The target is a pyridoxamine 5'-phosphate oxidase N-terminal domain-containing protein from Katanobacteria.

Target sequence: MSNPIPQEIQEFIKEGFVMTLAVADKNPWVNTIYYGCDDELILYVVTGPETRHGKVLKINNNVAFNIFDSHQKITDNKIGIQGTGVCEPVTNVLELAKGLMLWHKANPGVETQITAENIKLFSKRRIYKITPNYLKLFNKERFGGDGYLIWDGTQI

Starting minibinder: MDDEETEELFELVQEVIKEDEGLSEEQERFLYMVYLFAKEVIKDTEDYDEDELRKVFREVVKMLLNS

Structure prediction before any mutation:
């Protein structure tokens, strides 16, 4: 059955470009990571498999993430996303090219750093995709009551 | 992935850059970025054949020219 992600959640994620990503094996770990996304809200990120979080992803690809503006003060209407998903390397070259285009569109300027001398620095990077399975958007002014909107990808 | 497959992919990118009068300098740099990432994916998987790679890079060029 169709279970579309609500438009308000889609718009918030599509306007953003950076998240805090949480991974875990025995112990939790977090890192800041930049993302682009497609119309189906697959999130594409560029990172390295030999980073601390990259090594954890080889063992456990379940992730959590948080997207919000850290300059919001306690008295502001706080808006943000809390979510979970599956984070895995992109192994199809056409999907890799698409993900890189989306990532670059959301995070421009990296291409000015690619030179003949710098090419080796990129050899340790990969494209990963995060497929969300649960999203919670906080916006008390928008949603009233409990102040959030939930999408649960497991609901029929 | 062996050195011959890597060299062929690089040569394809070079042919596209030289042959296409419509690519901007930014688009050419993007093609090199795709080449760098594709090379590493091919090393990791060892399953790509040469014809599939050529088709993929032609599709990337189409995406760039239509974007």
């Amino acid at each position: 059955m169709s279970n579309p992600i609500p438009q308000e959640i889609q718009e918030f994620i599509k306007e953003g470009f950076v998240m805090t990503l949480a991974v875990a094996d025995k112990n939790p770990w977090v890192n800041t990571i930049y993302y682009g996304c497609d119309d189906e809200l697959i999130l594409y990120v560029v990172t390295g498999p030999e980073t601390r979080h990259g090594k954890v992803l080889k063992i456990n690809n379940n992730v959590a993430f948080n997207i919000f503006d850290s300059h919001q003060k306690i008295t502001d209407n706080k808006i943000g996303i809390q979510g979970t998903g599956v984070c895995e390397p992109v192994t199809n070259v056409l999907e890799l090219a698409k993900g890189l285009m989306l990532w670059h569109k959301a995070n421009p300027g990296v291409e000015t750093q690619i030179t003949a001398e710098n090419i080796k620095l990129f050899s340790k990077r990969r494209i990963y995709k995060i497929t969300p399975n649960y999203l919670k958007l906080f916006n008390k002014e928008r949603f009233g009551g409990d102040g959030y909107l939930i999408w649960d990808g497991t609901q029929i | 992935m062996d050195d011959e497959e890597t060299e062929e992919l690089f040569e394809l990118v070079q042919e596209v850059i030289k042959e296409d009068e419509g690519l901007s300098e930014e688009q050419e740099r993007f093609l090199y970025m795709v080449y760098l990432f594709a090379k590493e994916v091919i090393k990791d998987t060892e399953d790509y054949d040469e014809d599939e790679l050529r088709k993929v890079f032609r599709e990337v060029v189409k995406m760039l020219l239509n974007s």

All structures and binding effects here are computed predictions, not measurements.

## Design 1

Here is the call for E26S, F30L, T45N and Y48R: predicted binding is about flat against the starting binder, which remains the parent. Binder S26 replaces a like-charge approach to target E111 with a hydrogen bond. However, binder L30 loses target M101, N45 loses target T91, and R48 gives up the tyrosine's hydrogen bond to the backbone of target V93. The gain and losses may cancel.

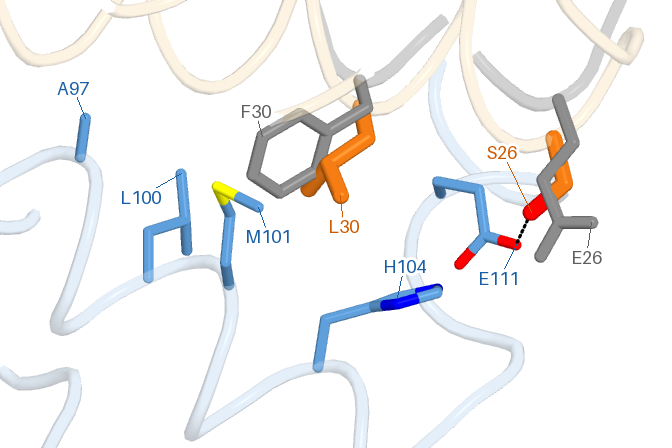
F30L and E26S near target L100, M101, H104 and E111, with old side chains gray, new ones orange and target residues blue. In every panel, a dashed line is a polar contact in that particular model; only those that persist from model to model count as bonds in the text.

## Design 2

With R29T and L36H, predicted binding improves over the parent. Binder R29 only grazes target E111, whereas T29 rests against target I114. Binder H36 keeps the leucine's contact with target I119 and adds F122. The extra nonpolar contact may outweigh the loss of binder Y48's hydrogen bond to target V93, though neither substitution is tested alone. Both carry forward.

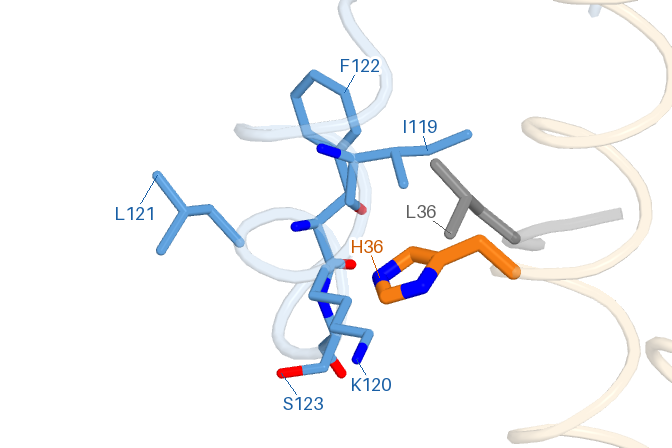
L36H beside target I119, K120, F122 and S123.

## Design 3

The binder with A38G is expected to bind far less avidly than the parent. The alanine methyl in binder helix 2 sits against target V93, while glycine hardly reaches target V93 or L96. Removing the methyl probably leaves a gap and makes the helix more flexible. A38 stays.

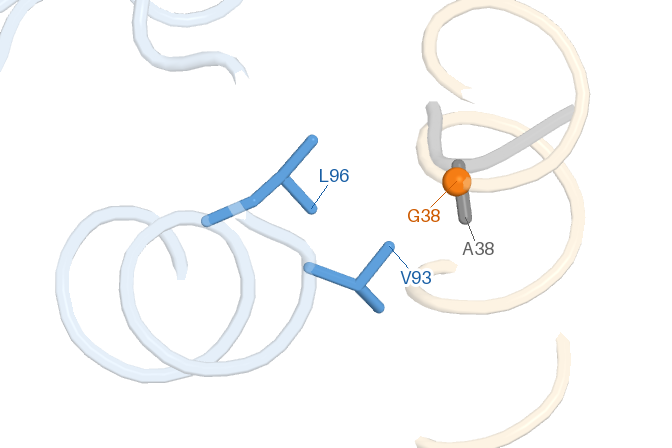
A38G near target V93 and L96.

## Design 4

In this binder, E40Q and L64R sharply reduce predicted binding. In the parent, binder E40 forms a salt bridge with target R126, and binder L64 touches target M101. The new design has no reliable pose, so its contacts cannot explain the result. Removing one charge or putting another beside methionine could each contribute. Neither substitution is kept.

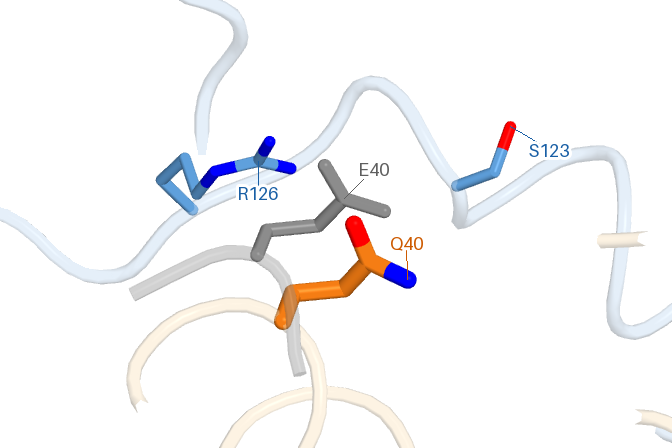
E40Q with target S123 and R126.

## Design 5

The call for L64V: predicted binding is up, and this design becomes the parent. Both leucine and valine at this helix 3 position contact target M101, and binder S67 now meets it too. The shorter hydrophobic side chain may let the binder's end settle closer to the target helix.

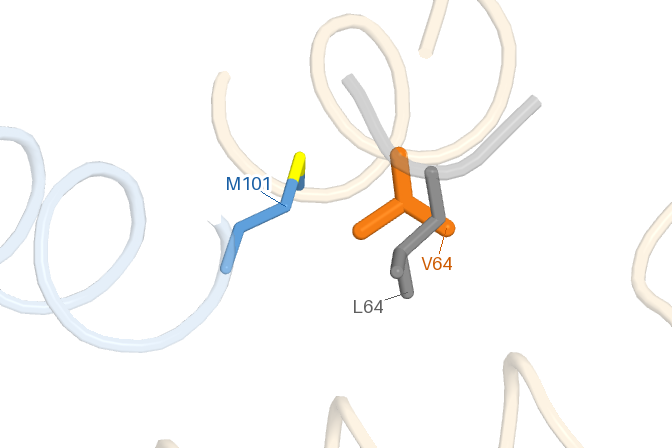
L64V beside target M101.

## Design 6

With E40G and M63R, predicted binding deteriorates greatly versus the parent. Binder M63 lies across target L94, K98 and M101, of which R63 keeps only M101. Binder G40 trades the salt bridge to target R126 for a backbone hydrogen bond, while binder D44 takes over the charge pairing. The pose shifts, and binder F30 loses target L100 and M101. Arginine may suit this largely nonpolar patch poorly, but its effect is not isolated. The parent stands.

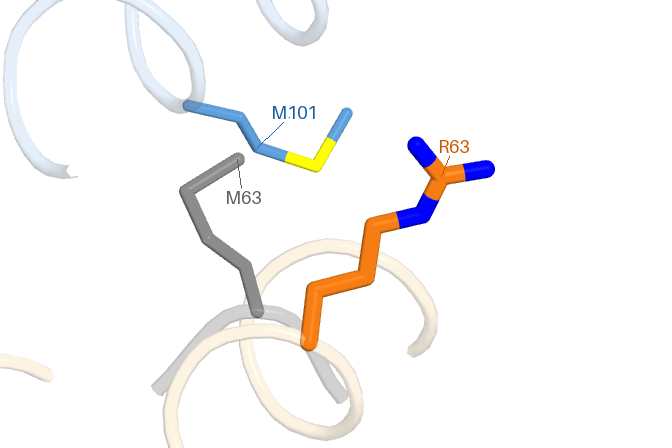
M63R near target M101, with the old binder laid onto the new pose.

## Design 7

The binder with T29I, F30L, F37L and M63R is predicted to bind much less avidly than the parent and is dropped. Binder I29 adds target E111, L30 exchanges target L100 for H104, and L37 loses target V46 and R126. Binder R63 has no lasting target contact at all. Losing methionine's packing is again a plausible cause, although the other substitutions could share the cost.

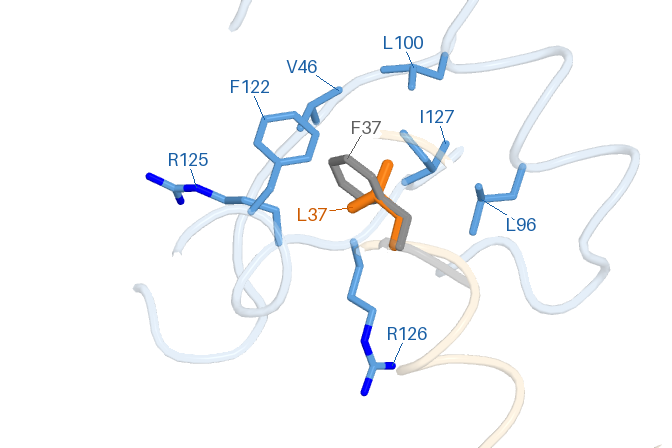
F37L among target V46, L96, L100, F122, R126 and I127.

## Design 8

Here V34I and D44E leave predicted binding essentially unaltered. Binder I34 keeps target A97 and reaches L100, while binder E44 makes a salt bridge to target R126 that the parent's D44 lacks. Elsewhere, binder M33, F57 and M63 lose target H104, V93 and L94, respectively. The local gains seem to be offset by looser packing, and the parent is retained.

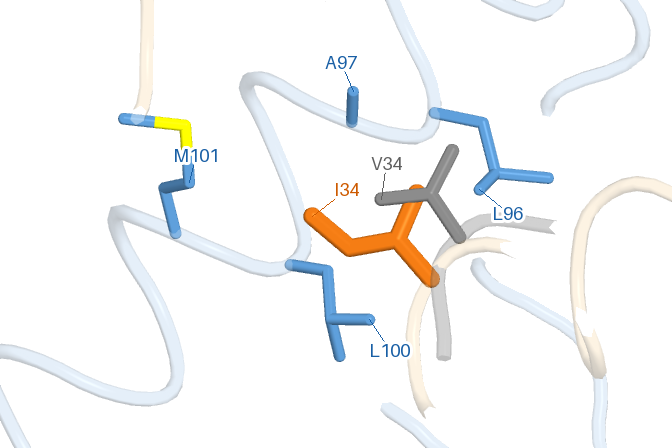
V34I near target L96, A97, L100 and M101.

## Design 9

The call for A38V and E40D: predicted binding is far down, so neither is kept. Binder V38 still meets target V93, and binder D40 preserves the salt bridge to target R126 while touching S123. Binder F57 loses target V93. These modest changes do not readily explain the drop, though branched valine may crowd a space that fits alanine.

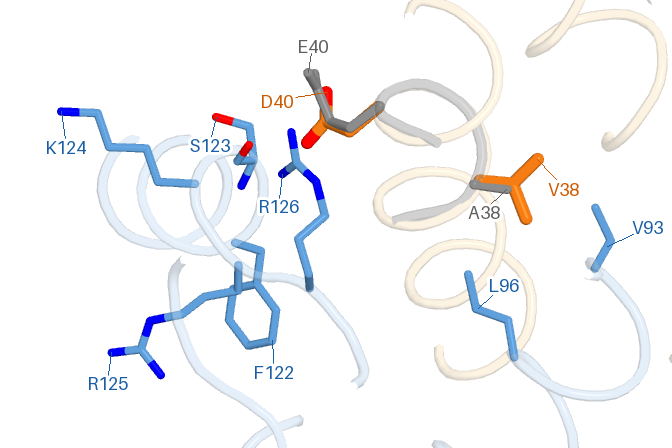
E40D and A38V with target V93, L96, S123 and R126.

## Design 10

With D20N, E26S, F37L and D47E, modelled binding improves over the parent, and all four carry forward. Binder positions 20, 26 and 47 make no persistent target contact before or after. Binder L37 gives up target V46 and R126 but keeps L96, L100, F122, R125 and I127. Binder M33, H36 and E40 gain target I119, K120 and S123, respectively. Leucine may let helix 2 seat more closely, although the binder's reduced negative charge could also matter.

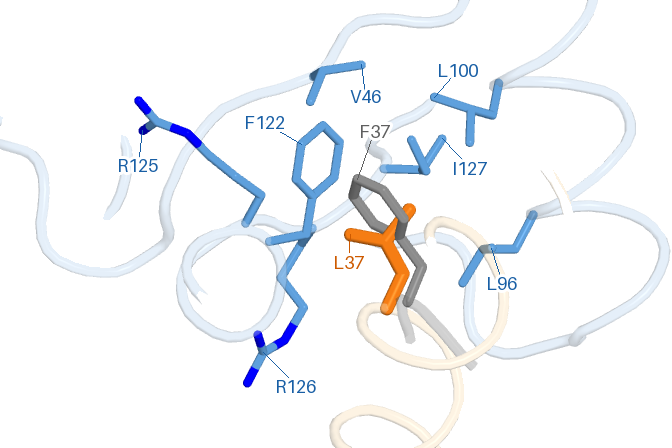
F37L with target V46, L96, L100, F122, R125 and I127.

## Design 11

The binder with I42V and S67L is expected to bind far less avidly than the parent. Shortening binder I42 nearly removes its contact with target V93, while binder L67 engages target M101, which serine only brushes. Binder L53 gains target V93, but binder M33 and M63 lose target H104 and L94, respectively. Added bulk at the terminus may not make up for disturbed packing elsewhere. Both substitutions are discarded.

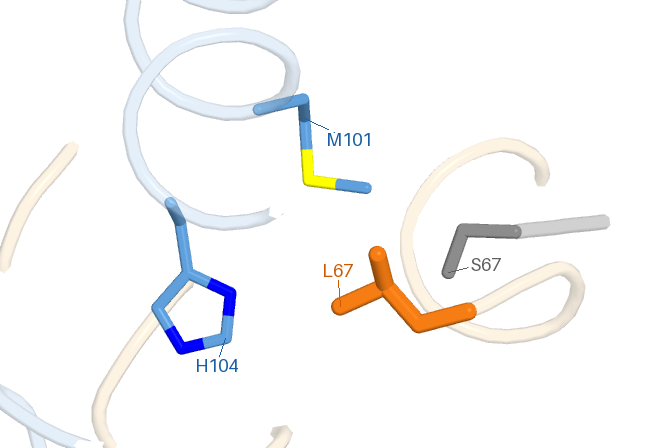
S67L near target M101 and H104.

## Design 12

In this binder, E40T reduces predicted binding and is not kept. The parent's E40 lies against target S123 and R126, while T40 touches only R126. This parent has no salt bridge at position 40 to lose. Threonine's branching close to the backbone, generally unfavorable in helices, may fit poorly here.

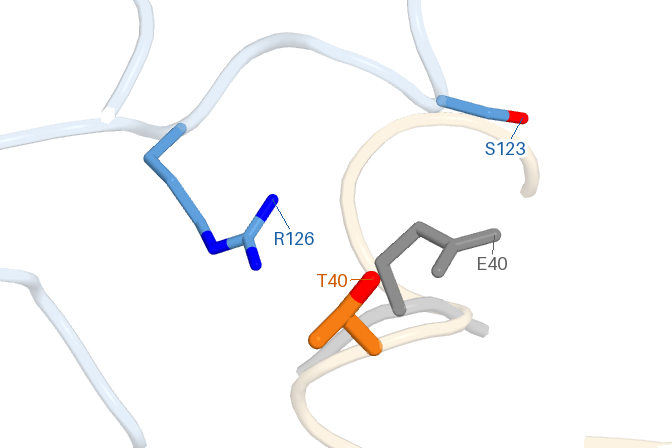
E40T beside target S123 and R126.

## Design 13

The call for T29W, F30S, L37I and A38Y: predicted binding is steeply down, and the parent stands. The original binder residues cover a hydrophobic surface that includes target V93, L100, I114 and F122. The new design cannot be placed with confidence, so its contacts are unknown. Tyrosine in alanine's small space and the loss of the F30 ring are both plausible liabilities.

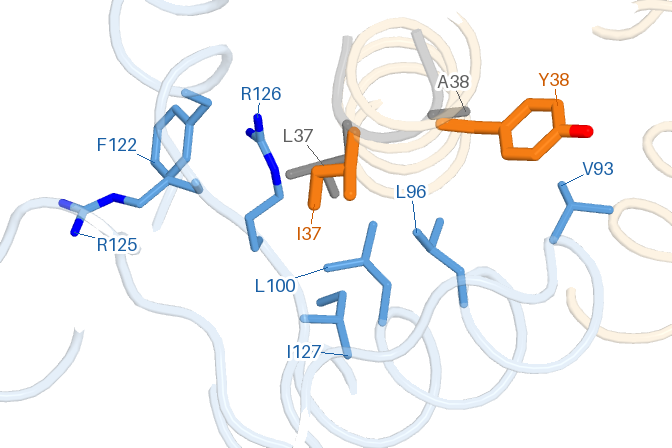
L37I and A38Y with target V93, L96, L100 and F122.

## Design 14

With L37I and K39E, computed binding deteriorates sharply versus the parent. Binder I37 keeps most of leucine's neighbors but loses target I127, and binder E39 lacks even lysine's faint contact with target S123. Binder M33 and E40 also lose target H104 and R126, respectively. Either the altered branching or the charge reversal could unsettle helix 2. Neither carries forward.

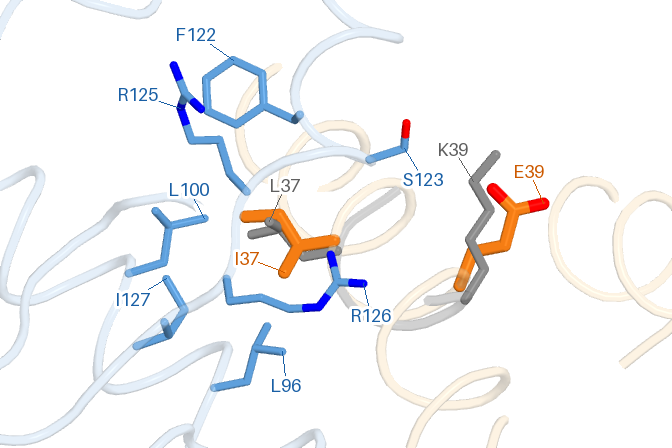
L37I and K39E near target L100, F122, S123 and I127.

## Design 15

The binder with L37F and A38M is predicted to bind much less avidly than the parent and is set aside. Binder F37 regains target V46, and binder M38 still touches target V93. However, binder M33 loses target H104 and I119, and binder H36 loses target K120. Enlarging these adjacent side chains may prop helix 2 away from its other partners.

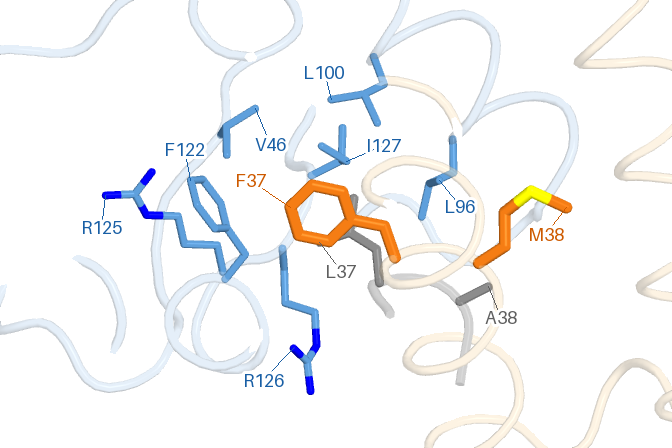
L37F and A38M with target V46, L96, L100 and F122.

## Design 16

Here H36Q and M63Q greatly reduce predicted binding. Binder Q36 only skims target I119 and K120, where histidine sits closely. Binder Q63 retains target M101 but loses L94, A97 and K98. A flexible polar amide is probably a poor replacement for either a flat ring or a hydrophobic chain, though the effects cannot be separated. The parent is unchanged.

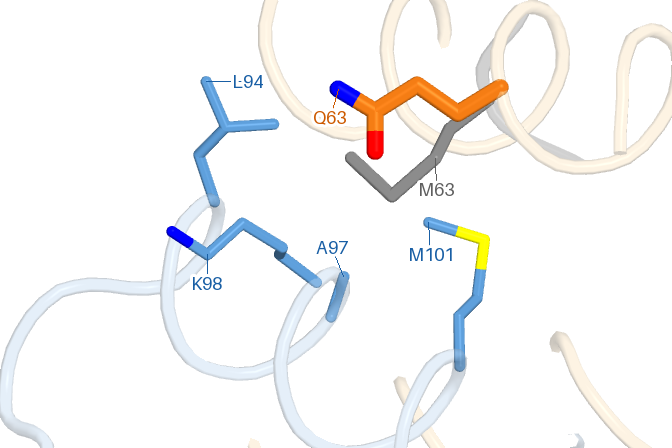
M63Q beside target L94, A97, K98 and M101.

## Design 17

The call for L37F, E40T, V56L and V60G: predicted binding is far down, and none is kept. No dependable pose emerges for comparing contacts. In the parent, binder V56 covers target V93 and L94, and binder V60 covers target A97. E40T is already unfavorable alone, and glycine at 60 may further cost both packing and helix stability.

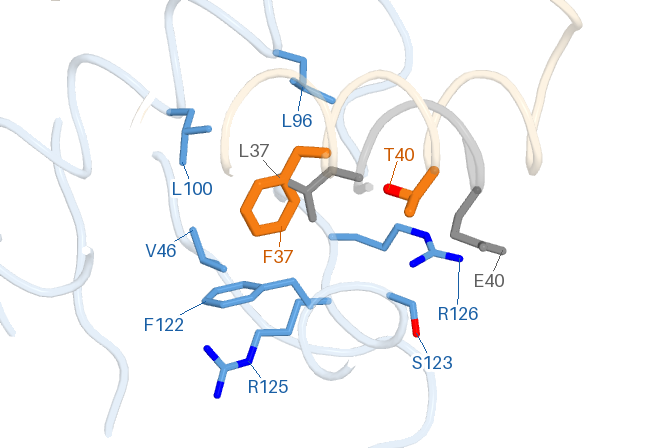
L37F and E40T near target V46, L100, F122, S123 and R126.

## Design 18

With E40G and V56I, predicted binding improves over the parent, and both are kept. Binder G40 replaces glutamate's packing against target S123 and R126 with a backbone hydrogen bond to R126. Binder I56, like valine, covers target V93 and L94. Binder H36, L37 and T45 gain target F122, R126 and T91, respectively, suggesting a closer fit, though neither substitution earns sole credit. E40G also appears in design 6, which points toward M63R as the likelier problem there.

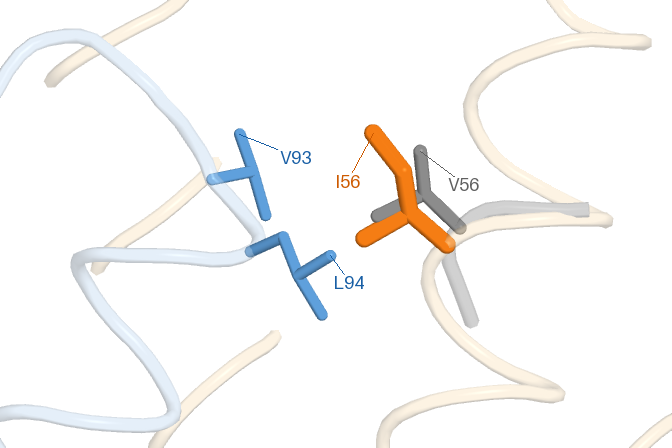
V56I beside target V93 and L94.

## What the predictions favor

Design 18 is the best overall, with a confidently modelled interface and far better predicted binding than the start. It carries D20N, E26S, R29T, L36H, F37L, E40G, D47E, V56I and L64V.

Final sequence: MDDEETEELFELVQEVIKENEGLSESQETFLYMVYHLAKGVIKDTEEYDEDELRKIFREVVKMVLNS

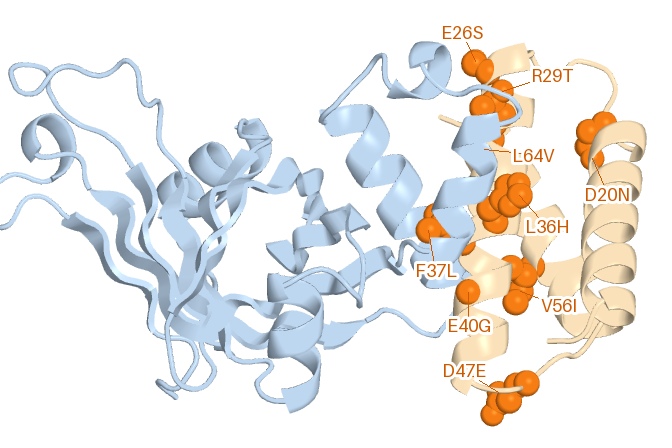
The final complex, with the target pale blue, the binder pale orange and side chains that differ from the start as orange spheres.

The predictions favor a closely fitted, mostly hydrophobic face on binder helices 2 and 3. On helix 2, nonpolar F30, M33 and L37 gather around target L100, with the latter two reaching target F122. Compact binder T29 meets target I114, and the ring of binder H36 lies against target I119, K120 and F122. Binder V34 and A38 supply small nonpolar groups for target A97 and V93, while binder V41 and T45 cover target T91. On helix 3, hydrophobic I56, V60 and M63 follow the target helix from V93 to M101, and valine is preferred to leucine at binder position 64.

Target R126 is the main polar partner, taking a salt bridge from binder D44 and a hydrogen bond from the backbone of binder G40. An acid at position 40 is therefore not required.

The clearest things to avoid in the binder are glycine at 38 and threonine at 40, each unfavorable alone. Designs with larger residues at 38, isoleucine at 37, or arginine or glutamine at 63 also consistently lose predicted binding, though always alongside other substitutions. Across this surface, the predictions favor matching side-chain shape over simply adding bulk.